Substitutions in a minibinder against a DUF3795 domain-containing protein

The target is a DUF3795 domain-containing protein, modelled with this sequence: MEEALIAPCGMNCSLCINYQSMKEDLKKKGFRRQYCPGCIPRGENCTHMGDQCELLAKGSVRFCFECKAFPCKRLKALDKRYRTKYHMSMIENLEFIRDNSIDLFLKKEEEKWRCPECGGVICCHNGLCLNCNLDTLRKNKKYRWNEE

Starting binder: MSEEERRKEELRRLIAEAAAELLNAYPHVIHDDDEVQELLYVAGRAEKLSLRFLERVYERLAEAVEEKKREYERELEEAGGQ

The two are predicted to dock like this:
């Protein structure tokens, strides 16, 4: 996992279905979804905070824990959504990075989200490894596919 | 330019504006919404859509903008009260 895939808000973009869909080029297989290269590679705008935070829009902070208002209302809302739906916390990720280091965080994330069968990266949004579970993803009616 | 082609151009602009709003103003409530993600995918291919399909895509996107704005505002209020 690369440092550039860790968003200022504490999201690990390497776990995102839009990032993984881009990395595997699933549009060529008919997957009807937008691609995302991650917040840092995409530019200065944070995909999770949008235009709602001037500090993130200007690139004034690398991580939200650098902000005097940490944890702000917008970050708490994002964190609550991910804690309740995906068993991960943006705020806990940020606190770990602040109290330890980004390098230790990346090592922890690589172990936590490693597919036990192929060593690939598990998606946080569905718990699937695309290398092992592409058929499961394709058959799940929640997801939209062209008829290829 | 015909009236149909003028209307198509207007709809493509409105579609692009709605898609941009979803992506930039409410992003954390749309990443995990698979219907919205499909709408954004279709919106990126608006150049080849018929007038009828452009109207349907825009109608669905405009509804999604309003729904996601309310969802985002609600989650902010809940977080601010916590």

All structures and binding outcomes here are computed predictions, with no affinity measurements behind them.

1. What does V42Q, in the binder's second helix, do to the starting design? Result: The variant is predicted to bind worse. Valine and glutamine both only graze target Arg32, so the cost may be indirect. Binder His31 gains contact with target His125, but binder Asp34 loses its salt bridges to target Arg33 and Lys142 and its packing against Tyr143. The starting design remains the incumbent, the best so far.

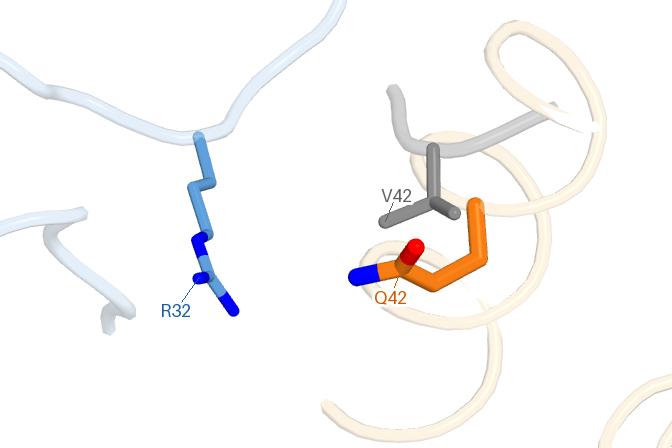
V42Q beside target Arg32, with the old side chain in gray, the new one in orange and the target in blue. Only one of the repeated predictions is pictured each time, with dashes for its possible hydrogen bonds; the discussion ignores those that don't recur across predictions.

2. How does the neighboring substitution Y41M fare? Result: Predicted binding is reduced. Methionine lies against target Lys27, Arg32 and Arg33 just as tyrosine does, so the contacts leave the difference unexplained. A broad aromatic ring may suit these long, positively charged side chains better.

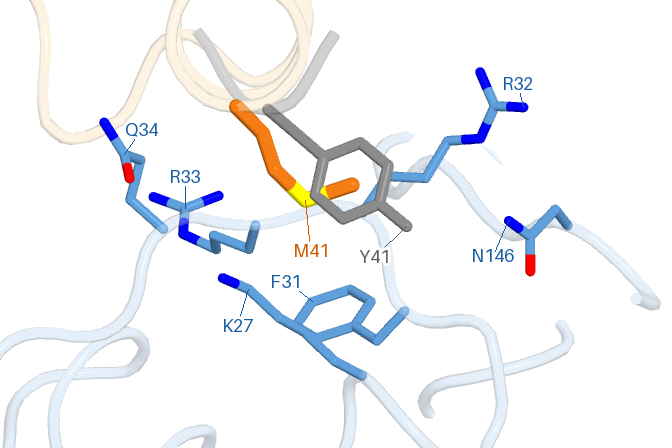
Y41M with target Lys27, Arg32, Arg33 and nearby residues.

3. What follows from P27I in the binder's first helix? Result: It is predicted to improve binding. Proline rests against target Thr47, His48 and Gly50, whereas isoleucine only brushes Arg42. However, binder Asn24 gains a hydrogen bond to target Arg42, and binder His28 gains packing and a hydrogen bond with target Tyr82. Removing the rigid proline may let the helix settle differently, outweighing the contacts lost between binder Asp32 and target Tyr86 and between binder Asp34 and target Arg33. P27I is carried forward.

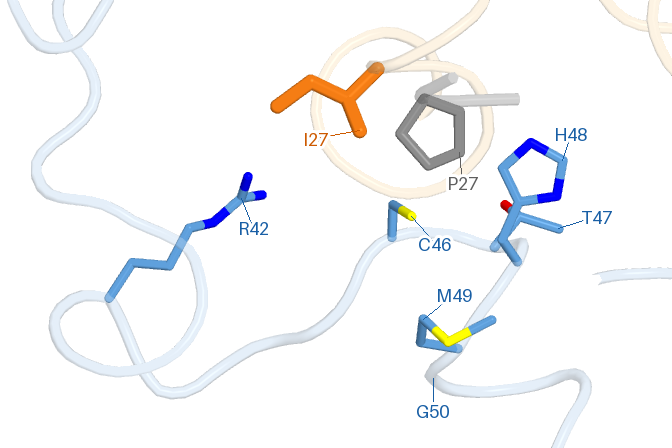
P27I with target residues including Arg42, Thr47, His48 and Gly50.

4. How does I30T, in the loop after that helix, compare with the new incumbent? Result: It is expected to be a far weaker binder. Ile30 has no steady contact with the target, yet the threonine variant cannot be placed reliably. The hydrophobic isoleucine may support the shape of the binder's own loop.

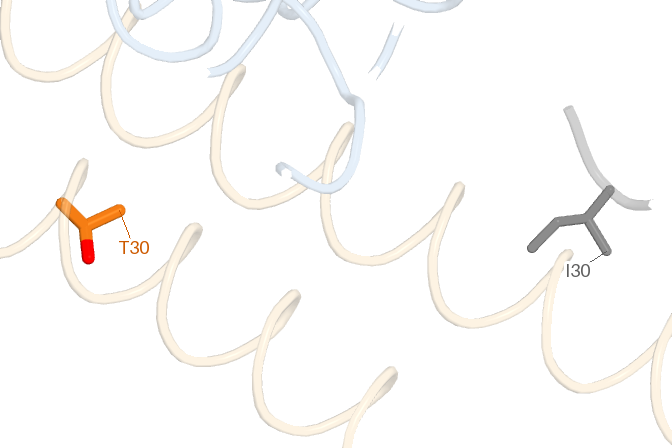
I30T overlaid on the incumbent's pose, with no target residue near enough to draw.

5. What is the effect of Y72F in the binder's third helix? Result: Predicted binding is greatly reduced. Tyr72 lies against target His48, and with phenylalanine no dependable complex emerges. Only a hydroxyl is removed, suggesting that this group matters, although the contacts do not show how.

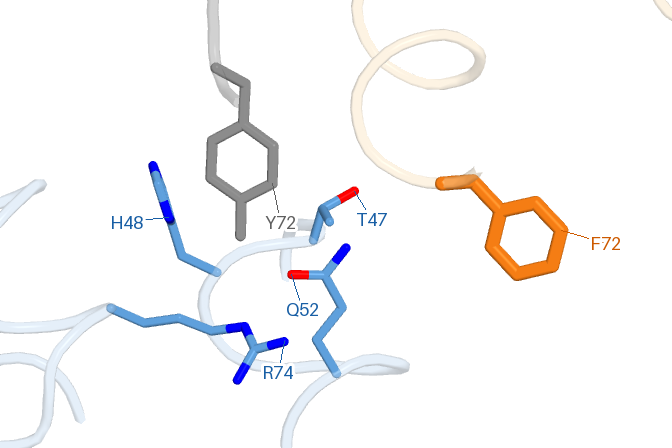
Y72F overlaid on the incumbent's pose, near target Thr47, His48, Gln52 and Arg74.

6. What happens with E75K, one turn further along? Result: The variant is predicted to bind far worse. Glu75 forms a salt bridge with target Arg81, while the lysine variant has no well-defined position on the target. Reversing the charge probably turns attraction into repulsion.

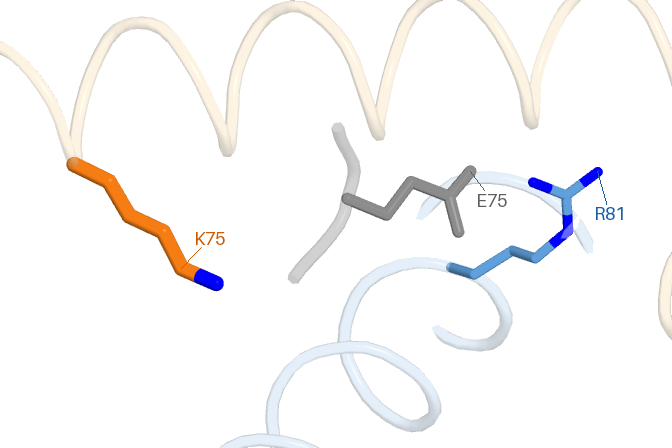
E75K superimposed on the incumbent's pose beside target Arg81.

7. How does the binder respond to L76N, also in its third helix? Result: The substitution is predicted to impair binding severely. Leu76 nestles against target Lys73 and Arg74; with asparagine, the binder's placement becomes uncertain. Leucine plausibly covers the hydrocarbon stems of those side chains, a job poorly suited to a polar amide.

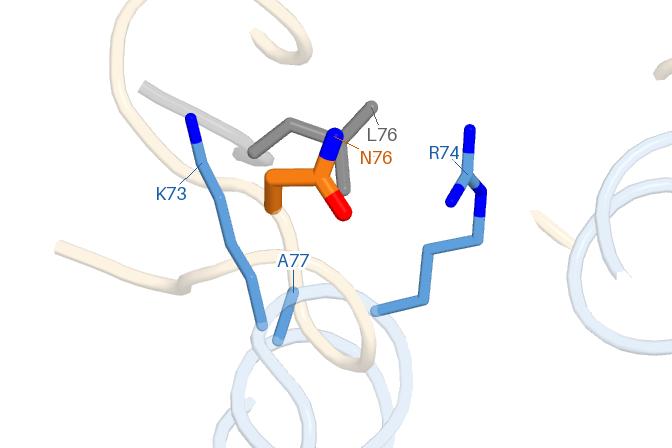
L76N overlaid on the incumbent's pose, with target Lys73, Arg74 and Ala77.

8. What does E38K do in the binder's second helix? Result: A much weaker binder is expected. Glu38 pairs with the charge of target Arg32 and lies against Arg144. Lysine yields no trustworthy arrangement of the complex, probably because it brings positive charge to an already positive patch.

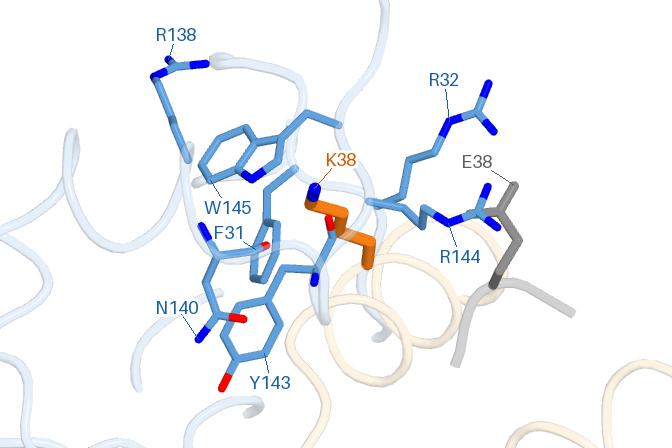
E38K superimposed on the incumbent's pose, among target residues including Arg32 and Arg144.

9. How does Y72L, in the binder's third helix, compare with the incumbent? Result: It is predicted to bind far worse. Leucine replaces the ring that meets target His48, and no reliable binding position is found. Together with Y72F, this suggests that neither hydrophobic bulk nor aromaticity alone can stand in for tyrosine.

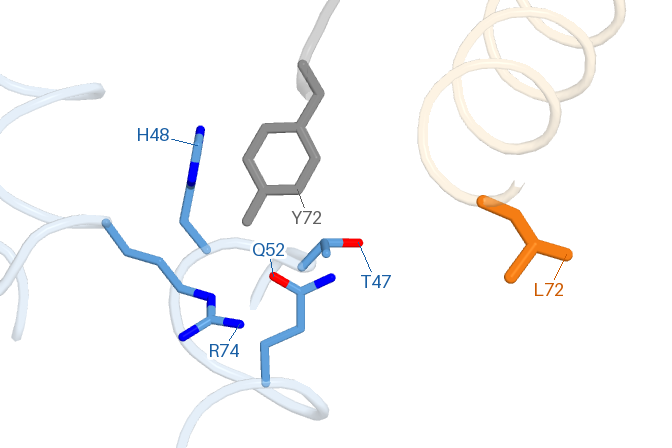
Y72L overlaid on the incumbent's pose, near target Thr47, His48, Gln52 and Arg74.

10. What comes of A25K in the binder's first helix? Result: Predicted binding is improved. Alanine scarcely reaches target Thr47, whereas lysine extends to lie against Asp51, whose negative charge likely suits it. Binder Ile27 gains contact with target His48, and binder His31 and Asp32 gain hydrogen bonds to target Tyr82 and Lys142, respectively. Meanwhile, binder His28 lets go of Tyr82, and binder Val29 loses a backbone hydrogen bond to target Arg81. A25K joins P27I in the incumbent.

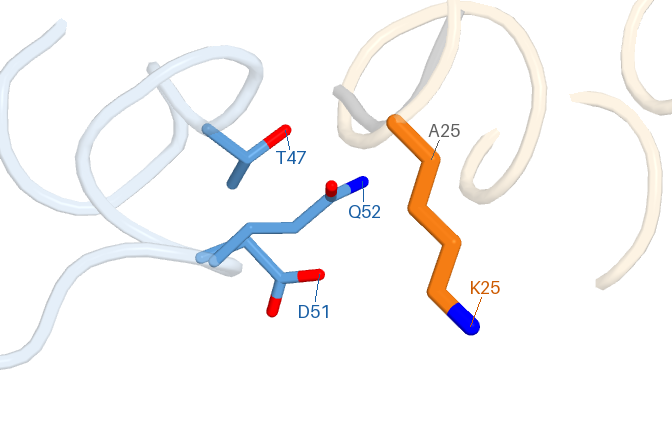
A25K with target Thr47, Asp51 and Gln52.

11. How does E38N fare in the binder's second helix? Result: It is predicted to impair binding greatly. Glutamate's salt bridges with target Arg32 and Arg144 give way to a hydrogen bond with Arg32, and binder Lys25 and Ile27 lose their newly gained contacts. Since both neutral and positive replacements do badly, the negative charge appears important.

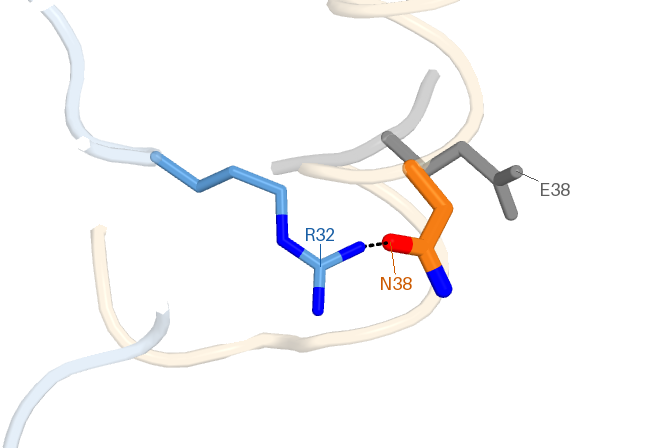
E38N beside target Arg32, with the earlier binder overlaid on the variant's pose.

12. What is the outcome of H31Y in the binder's loop? Result: The variant is predicted to bind worse. Tyrosine retains contact with target His125 and the backbone hydrogen bond to Arg33, and adds packing against Cys16 and Ile17, but lacks histidine's hydrogen bond to Tyr82. Binder Asp32 and Asp34 also lose polar links to target Lys142. The extra packing apparently does not compensate.

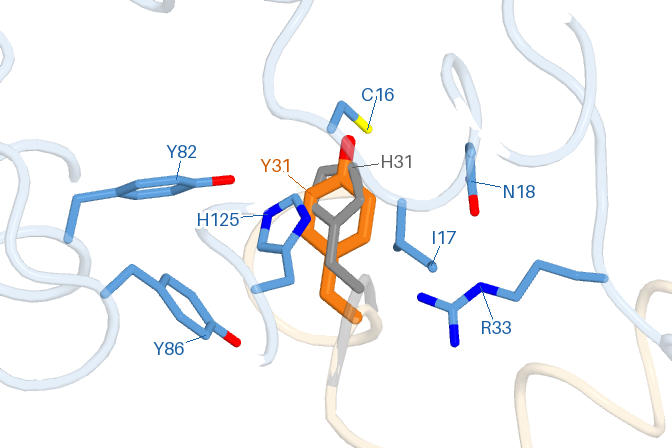
H31Y among target residues including Cys16, Ile17, Arg33, Tyr82 and His125.

13. What does E75R do in the binder's third helix? Result: Predicted binding is sharply reduced. The glutamate that pairs with target Arg81 is gone, and the complex cannot be modelled with confidence. As with lysine here, repulsion between like charges is the likely cause.

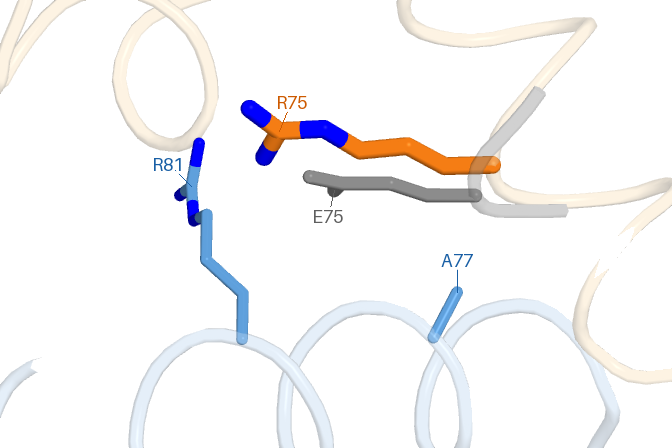
E75R with target Ala77 and Arg81.

14. How does the loop substitution D32Q affect the binder? Result: This variant is expected to be a far weaker binder. Aspartate forms salt bridges with target Arg81 and Lys85 and a backbone hydrogen bond to Lys142. Glutamine instead rests against target Tyr86 and His125, hydrogen bonding to Tyr143 and the His125 backbone. Binder Asp34 also loses its salt bridge to Lys142. Neutral contacts seem a poor exchange for charge pairing here.

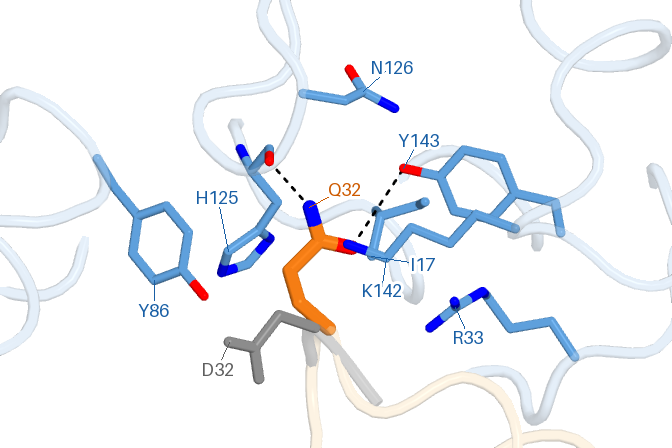
D32Q with target residues including Tyr86, His125, Lys142 and Tyr143.

15. What follows from A79E, near the end of the binder's third helix? Result: Predicted binding is essentially unchanged. Glutamate keeps alanine's packing against target Lys76 and Ala77 and adds a salt bridge to Lys80. That pair may be too exposed to water to contribute much. The incumbent keeps Ala79.

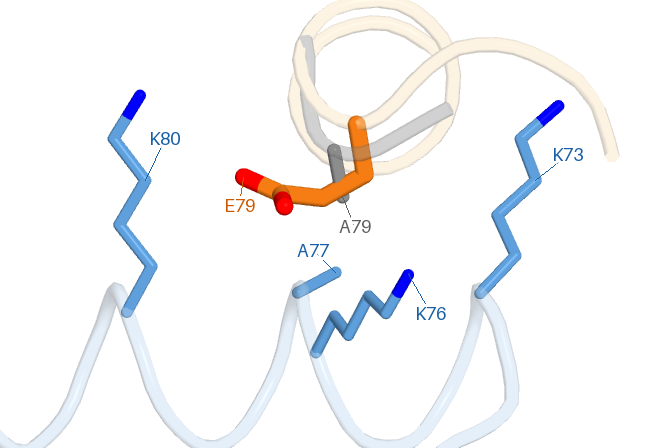
A79E with target Lys73, Lys76, Ala77 and Lys80.

16. What happens with V29H in the binder's first helix? Result: The variant is predicted to bind better. Both side chains lie against target Arg81, so the benefit may arise nearby. Binder His28 regains its packing and hydrogen bond with target Tyr82, and binder Lys25 gains a backbone hydrogen bond to target His48. Some contacts lapse, including that of binder Ile27 with His48. V29H is kept.

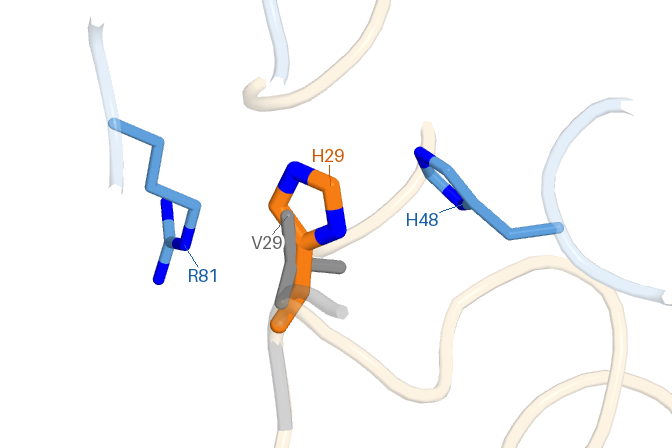
V29H with target His48 and Arg81.

The best design overall combines A25K, P27I and V29H. Its interface is modelled with confidence, and it is predicted to bind far better than the starting design.

Final binder: MSEEERRKEELRRLIAEAAAELLNKYIHHIHDDDEVQELLYVAGRAEKLSLRFLERVYERLAEAVEEKKREYERELEEAGGQ

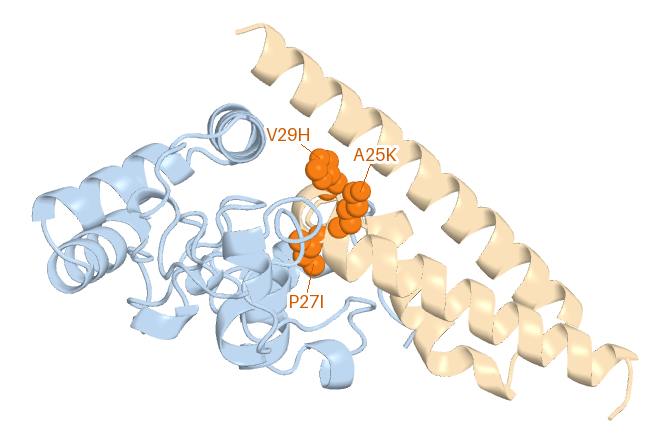
The final complex, with the target in pale blue, the binder in pale orange and the side chains changed by A25K, P27I and V29H as orange spheres.

Against this largely positive target surface, the predictions favor keeping particular acidic binder residues: Glu38 for target Arg32 and Arg144, and Glu75 for target Arg81. They also favor Asp32 in the binder's loop, although in the final model it meets target Tyr86 and Lys142 without its earlier salt bridges. Charge preferences are local: an added acid at binder position 79 makes little difference, while lysine is favored at 25, where it finally forms a salt bridge with target Asp51.

For packing and hydrogen bonding, the predictions favor binder His31 by target Tyr82 and His125, Tyr41 by target Lys27 and Arg32, Tyr72 by target His48, and Leu76 by target Arg74. Isoleucine at binder position 27 and histidine at 29 seem to help through their neighbors. The changes to avoid, by these predictions, are reversing the charge at 38 or 75, neutralizing 32 or 38, swapping the rings at 31, 41 or 72, and putting polar residues in place of Ile30, Val42 or Leu76, even though the first two make little or no contact with the target.